# Editing a minibinder against ribonuclease VapC

The target is the archaeal ribonuclease VapC.

Target sequence: MVERKYIDVNVFVYWLVRHPEYGERSREWIRRIENGSRGEYITSALTLHELAVVLSGLAAATLKDPELIWAIVNAVTALPGLEIVPLEKSDHLKAVKLMKEYRLDYEDSLHLAVMLRMRVEKIVSNDTDFDRTPLKRIF

Starting binder sequence: SKAEAMEKHKILVNQIVSQIDKSIERGNKALTDQLTELLYKQSVKFAKRHGLDVDEALDVALEALIELAKEYGAPGEAAVELFKKVRAQ

Modelled complex:
Amino acid sequence: MVERKYIDVNVFVYWLVRHPEYGERSREWIRRIENGSRGEYITSALTLHELAVVLSGLAAATLKDPELIWAIVNAVTALPGLEIVPLEKSDHLKAVKLMKEYRLDYEDSLHLAVMLRMRVEKIVSNDTDFDRTPLKRIF
Amino acid sequence: SKAEAMEKHKILVNQIVSQIDKSIERGNKALTDQLTELLYKQSVKFAKRHGLDVDEALDVALEALIELAKEYGAPGEAAVELFKKVRAQ
């Protein structure tokens, strides 16, 4: 059984912007994702939305340009080793409880809710806020 | 400021160049061409929106693409040539 890893949005951000400190490490994670077995790497539909918002904010770009949004979305959806799961109503309700329990913001709590539902224990993330959770954080 | 806008333009350029990089690695010429044309279009749109000189913004994009192309032989050279071709039209 392959131990699944959830990919946080900052891995995709660092890769795409060629971050001077974390870009190379994130690019290696992208290579692992591409070469991984089906189901080994997972993220959620929330991550796609967050990526578009974060990159557009960083570049002072608009969310109204469909060609730019397509490129951002395609960068992630075209990764053959990456499973992208939907958000469920139950994830949102669970996230509210997780915000209180682990002192996470809503988006991090949604990621955690998805991971709990999918029974994924490892997160690839540079966000140390996940260290307050039962997850194993690697980066 | 124009300096701040150019910094943001470099971020925009980098995120498209990273996708071109991946596309070349995969040997996907059609996607590489599509993304290379997108790099041109987005650089022009960005420059006009933010009051930057269009040729200067395109030079920044071309420089980034040339630097990427050093890691690749003919496919990298082809991407650079396509950018120049689209720009000359």

All structures and binding outcomes here are computer predictions, not laboratory measurements.

## Q19→W/L31→N

Q19, on the binder's first helix, rests against target L16, A71 and A75, while L31, on the second helix, touches target W70. Editing both is predicted to weaken binding greatly, and the starting design remains the parent sequence. No reliable complex emerges. Tryptophan may be too bulky for its site, or asparagine too polar for the target's aromatic ring.

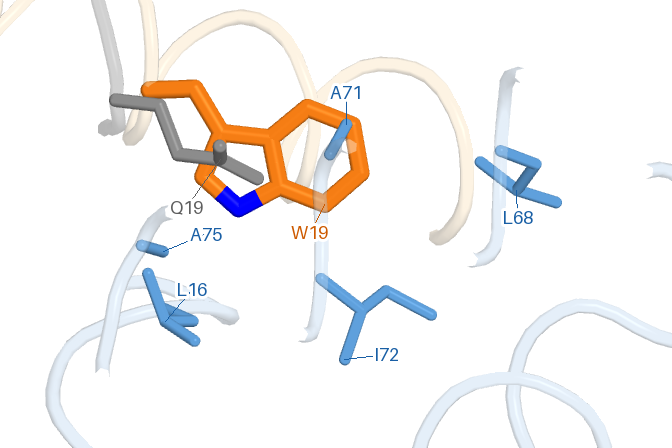
Q19→W beside target L16, L68, A71, I72 and A75, with the old side chain gray, the new one orange and target residues blue. Throughout, dashed lines are the polar contacts of just the one model drawn; some don't hold up in repeat predictions, and the text doesn't count them.

## R26→Q

Binder R26 forms a salt bridge with target E34. With glutamine in its place, predicted affinity is about the same, and the edit is not kept. Q26 only grazes E34, while binder K22 and R49 pick up contacts with target I30 and A60, respectively. The bridge appears dispensable in this setting.

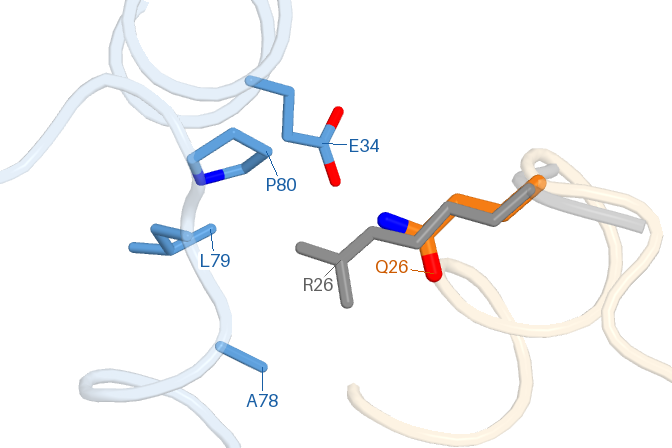
R26→Q with target E34, A78, L79 and P80.

## N14→K/R26→K

Binder N14 hydrogen-bonds to the backbone of target V17 and lies against V17 and R18; binder R26 pairs with target E34. Two lysines here are predicted to diminish binding sharply, and both are discarded. The binder cannot be placed with confidence. Since position 26 tolerates glutamine, suspicion falls on K14, which would bring a positive charge near target R18, though neither edit is tested alone.

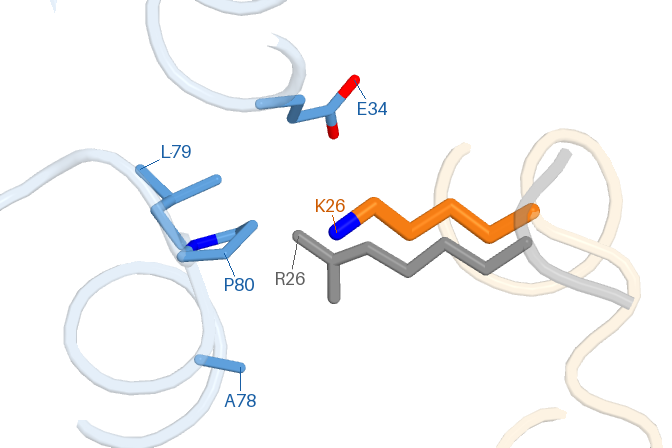
R26→K with target E34, A78, L79 and P80.

## K45→Y

K45, on the binder's second helix, makes a salt bridge with target D65. Predicted affinity falls steeply with tyrosine, so lysine stays. There is no dependable structure to inspect, but a neutral ring plausibly serves this acidic part of the target less well than a flexible cation.

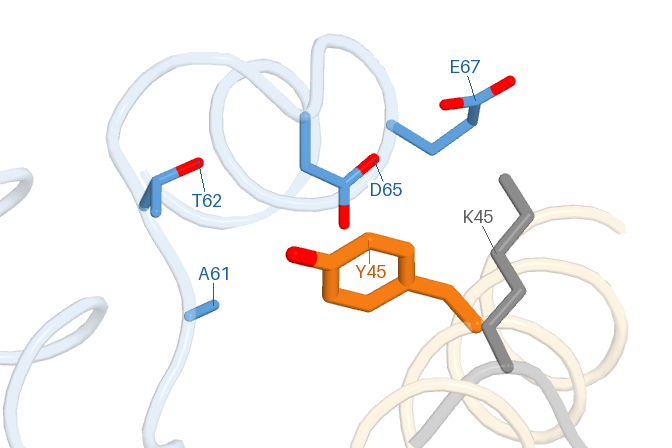
K45→Y with target A61, T62, D65 and E67.

## K8→D

Binder K8 lies across target A59 and A60. The aspartate design is predicted to bind much more weakly and is dropped. D8 touches the same alanines, so the contacts do not explain the loss. One possibility is that lysine's long hydrocarbon stem covers them more comfortably than a short, charged side chain can.

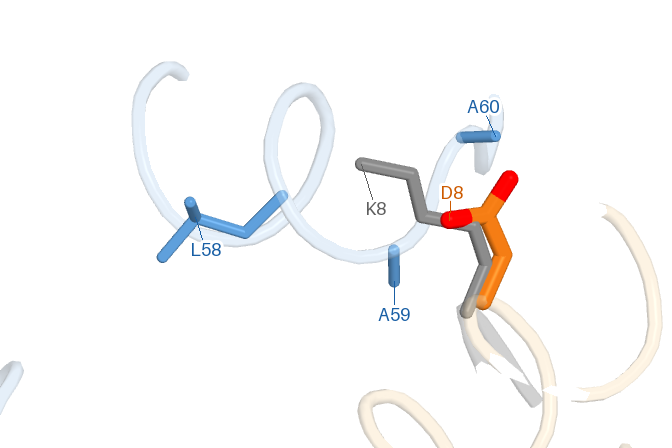
K8→D with target L58, A59 and A60.

## Q15→D/K22→E

Binder Q15 touches target L16 and L55 and shares a backbone hydrogen bond with L16. Binder K22 leans on target W15 and pairs with E34, close to R31. Making both positions acidic is predicted to be very harmful, and the parent sequence stands. The binding mode becomes uncertain. D15 would put a charge among the target's leucines and E22 would face a like charge on E34; either could be responsible.

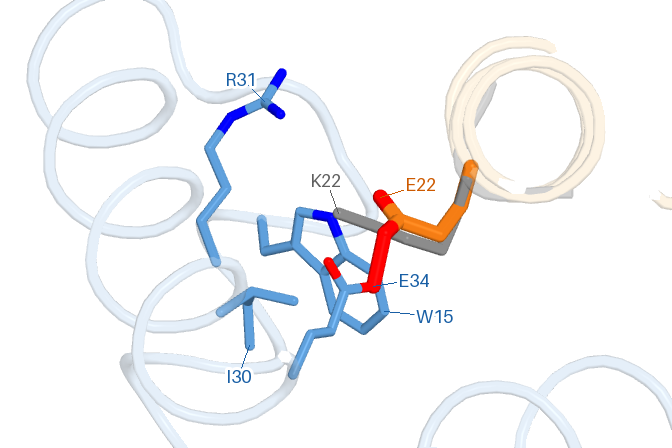
K22→E with target W15, I30, R31 and E34.

## V17→K

Binder V17 makes only glancing contact with target R18. Lysine here is predicted to weaken binding severely and is rejected. No convincing complex is found, and so slight an original contact explains little. Repulsion from R18 or disturbed packing within the binder may contribute.

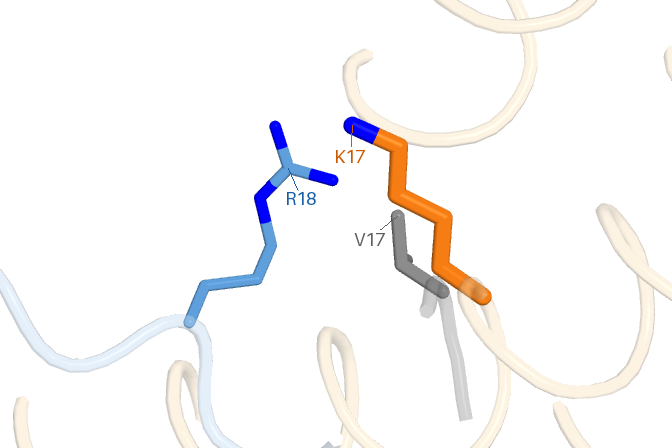
V17→K beside target R18.

## Q19→M

Binder Q19 holds a polar amide against target L16, A71 and A75, all nonpolar. Methionine is predicted to strengthen binding, and this design becomes the parent sequence. M19 keeps L16 and A71 and reaches target I72 in place of A75. Nearby, binder Q15 gives up its contacts with target L16 and hydrogen-bonds to the backbone of L55. A flexible hydrophobic chain of similar size probably suits this patch because it can be buried without stripping water from an amide.

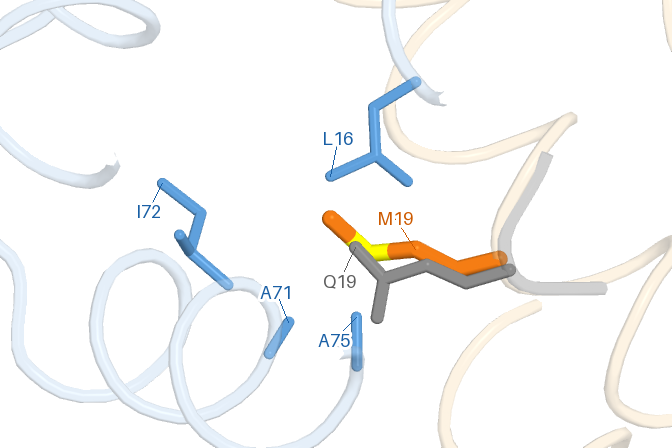
Q19→M with target L16, A71, I72 and A75.

## K22→Q/F46→Y

Binder K22 contacts target W15 and forms a salt bridge with E34, while binder F46 just brushes target A59 and A60. With glutamine and tyrosine, predicted affinity rises, and both edits join the parent sequence. Q22 stays against W15 and hydrogen-bonds to E34. Y46 settles onto A59 and hydrogen-bonds to its backbone, a bond that phenylalanine's side chain cannot make. The added hydroxyl, the neutral amide or both may account for the gain.

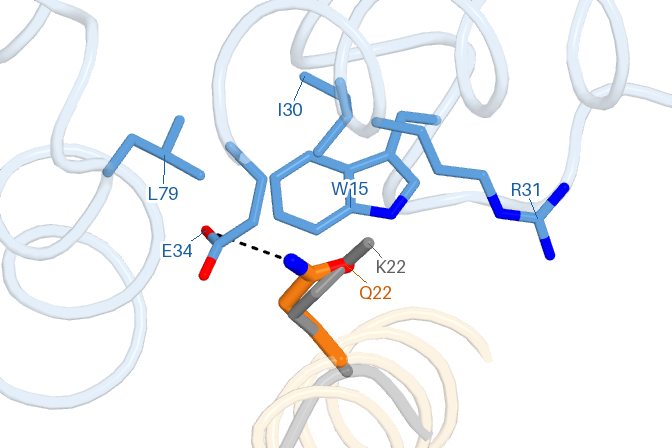
K22→Q with target W15, I30, R31, E34 and L79.

## D21→E/L68→F

Binder D21 bridges target R18 and R27, and L68, on the binder's third helix, scarcely reaches R18. The pair of edits is predicted to be harmless but brings no clear gain, so neither is kept. E21 preserves both salt bridges and lies along R27, although binder E71 loses its own bridge to that arginine. F68 remains peripheral. Charge seems to matter more than length at position 21.

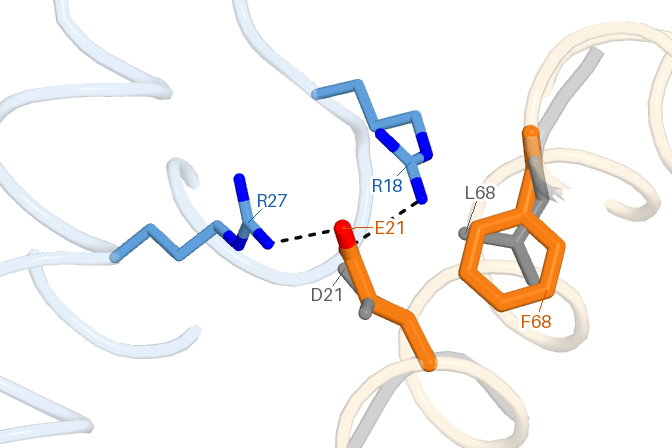
D21→E/L68→F with target R18 and R27.

## Q15→I

In the parent sequence, binder Q15 touches target L55, hydrogen-bonds to its backbone, and again shares a backbone hydrogen bond with target L16. Isoleucine is predicted to boost binding and is carried forward. I15 retains the bond to L16 and nestles among target L16, V17 and L55, while binder M19 extends to target A75. Fuller hydrophobic packing apparently outweighs the lost hydrogen bond to L55.

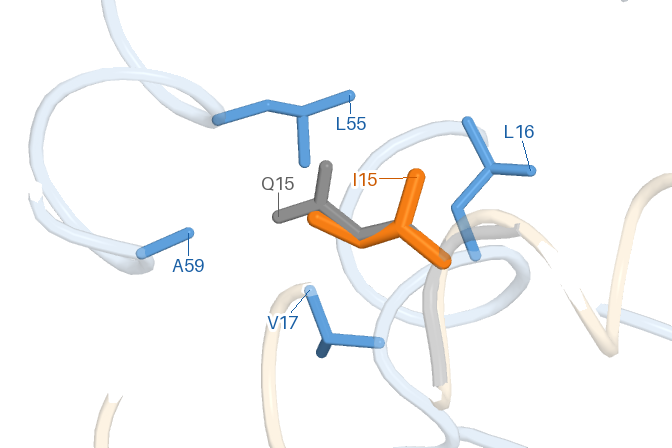
Q15→I with target L16, V17, L55 and A59.

## K8→R

Binder K8 still covers target A59 and A60. Arginine leaves predicted affinity essentially unchanged, and lysine is retained. R8 keeps both contacts and adds a hydrogen bond to the backbone of target L58, without evident benefit. Taken with the aspartate result, this suggests that the site prefers a long, positively charged side chain.

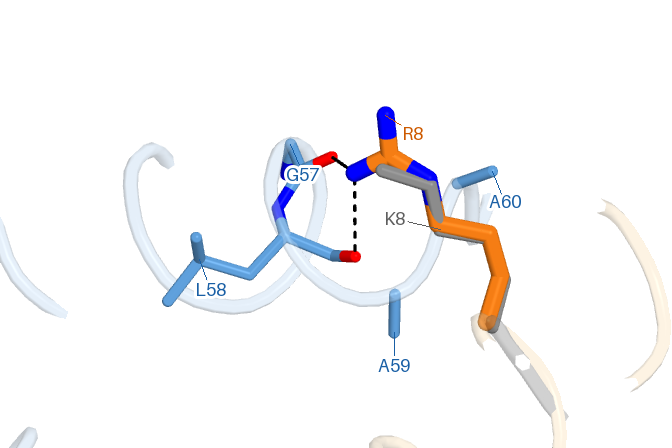
K8→R with target G57, L58, A59 and A60.

## Q22→N

Binder Q22 sits against target W15 and hydrogen-bonds to E34. The asparagine design is predicted to bind about as tightly, leaving the parent sequence in place. N22 makes the same contacts, so an amide shorter by one carbon seems to have enough reach.

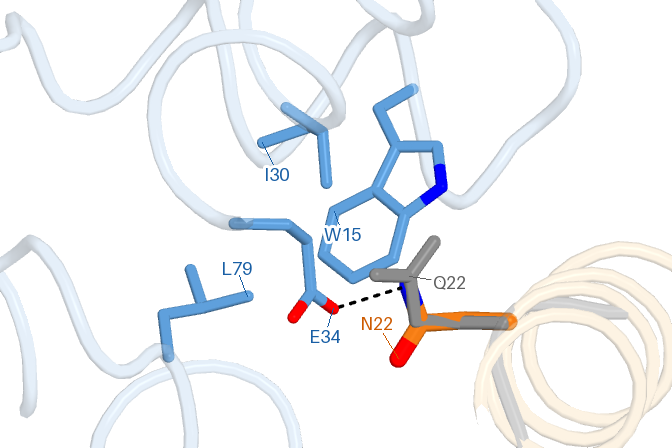
Q22→N with target W15, I30, E34 and L79.

## M19→K/L68→A

Binder M19 is surrounded by target L16, A71, I72 and A75, whereas binder L68 only skims target R18. Predicted affinity falls sharply with these edits, and neither is adopted. K19 hydrogen-bonds to target N74 and keeps only A75 of its former partners, while binder S18 and Q22 lose their contacts with target W15. A charge withdrawing from the hydrophobic patch is a likely cause, although the smaller A68 could also loosen the binder's fold.

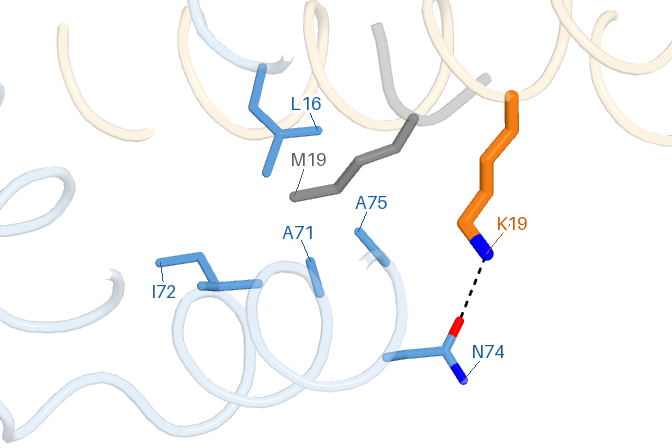
M19→K with target L16, A71, I72, N74 and A75.

## L12→W/S18→F

Binder L12 touches target L68. Binder S18 tucks against target L16 and hydrogen-bonds to R18 and to the backbone of W15 and L16. The two aromatic replacements are predicted to diminish binding greatly and are set aside. W12 spreads over target L55, S56, A59, A61, L68 and I72, and F18 meets target W15, L16, R18 and R27. However, the serine's hydrogen bonds vanish, and binder I11 and N14 lose packing. Either ring may gain its contacts by displacing well-fitted neighbours.

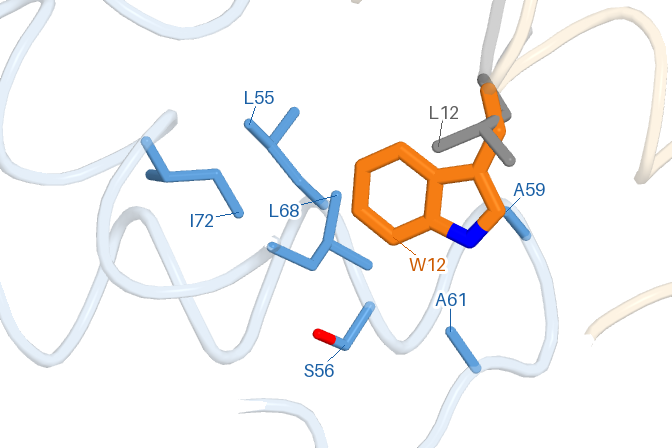
L12→W with target L55, S56, A59, A61, L68 and I72.

## Q22→L/R49→K

Binder Q22 engages target W15 and E34, and binder R49 lies at the fringe of target T62. Together the edits are predicted to have little effect on binding, and the parent sequence is unchanged. L22 rests on W15 and E34 without a hydrogen bond, and K49 stays marginal. A polar bond from position 22 therefore looks optional.

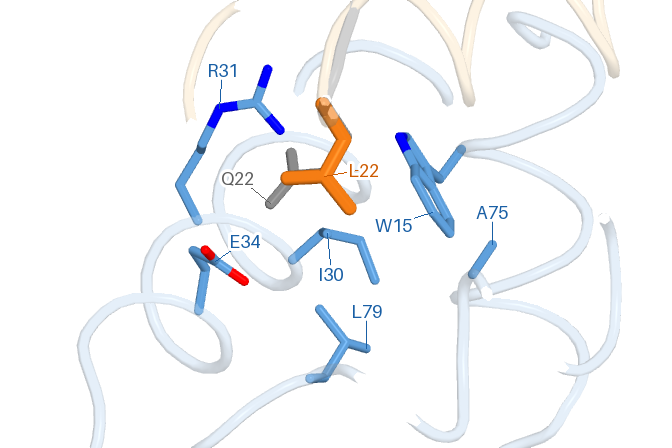
Q22→L with target W15, I30, R31, E34, A75 and L79.

## K8→I/S18→F

Binder K8 spans target A59 and A60, and binder S18 hydrogen-bonds to target W15, L16 and R18. This design is predicted to bind far more weakly and is not kept. It yields no trustworthy arrangement of the two proteins. Both designs containing F18 fare poorly, which points to the loss of the small hydrogen-bonding serine, but each carries another edit that could share the blame.

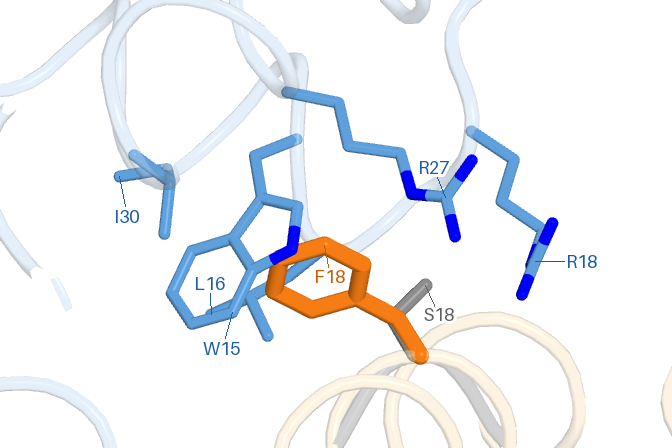
S18→F, laid onto the parent sequence's pose, with target W15, L16, R18, R27 and I30.

## Q15→I/Q19→M/K22→Q/F46→Y

The best design overall carries these four edits. It is predicted to bind far more tightly than the starting binder, with a confidently modelled interface.

Final binder sequence: SKAEAMEKHKILVNIIVSMIDQSIERGNKALTDQLTELLYKQSVKYAKRHGLDVDEALDVALEALIELAKEYGAPGEAAVELFKKVRAQ

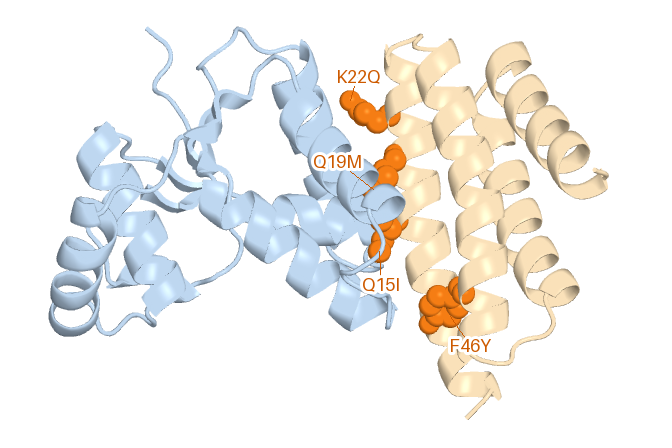
The whole final complex, with the target pale blue, the binder pale orange and the side chains that differ from the start as orange spheres.

## What VapC wants from a binder

The predictions favor a first helix that presents moderately sized hydrophobic side chains to the target's nonpolar surface. The clearest evidence comes from two single edits: isoleucine at binder position 15, against target L16, V17 and L55, and methionine at 19, against target L16, A71, I72 and A75. Binder I11 and L12 extend this face.

Around it, the favored design hydrogen-bonds to the target's backbone through binder N14, S18, Y46 and H50. It also matches charges: acidic binder residues 21, 25 and 71 meet the target's cluster of R18, R27 and R31, while binder K41 and K45 meet its acidic D65 and E67 region. Binder position 8 does well with lysine or arginine. Position 22 accepts glutamine, asparagine or leucine against target W15, and position 26 appears not to need its salt bridge.

The predictions disfavor aspartate at binder position 8, lysine at 17 and tyrosine at 45. Paired edits also warn, less conclusively, against charges at 15 or 19, lysine at 14, glutamate at 22, and large aromatic rings at 12, 18 or 19.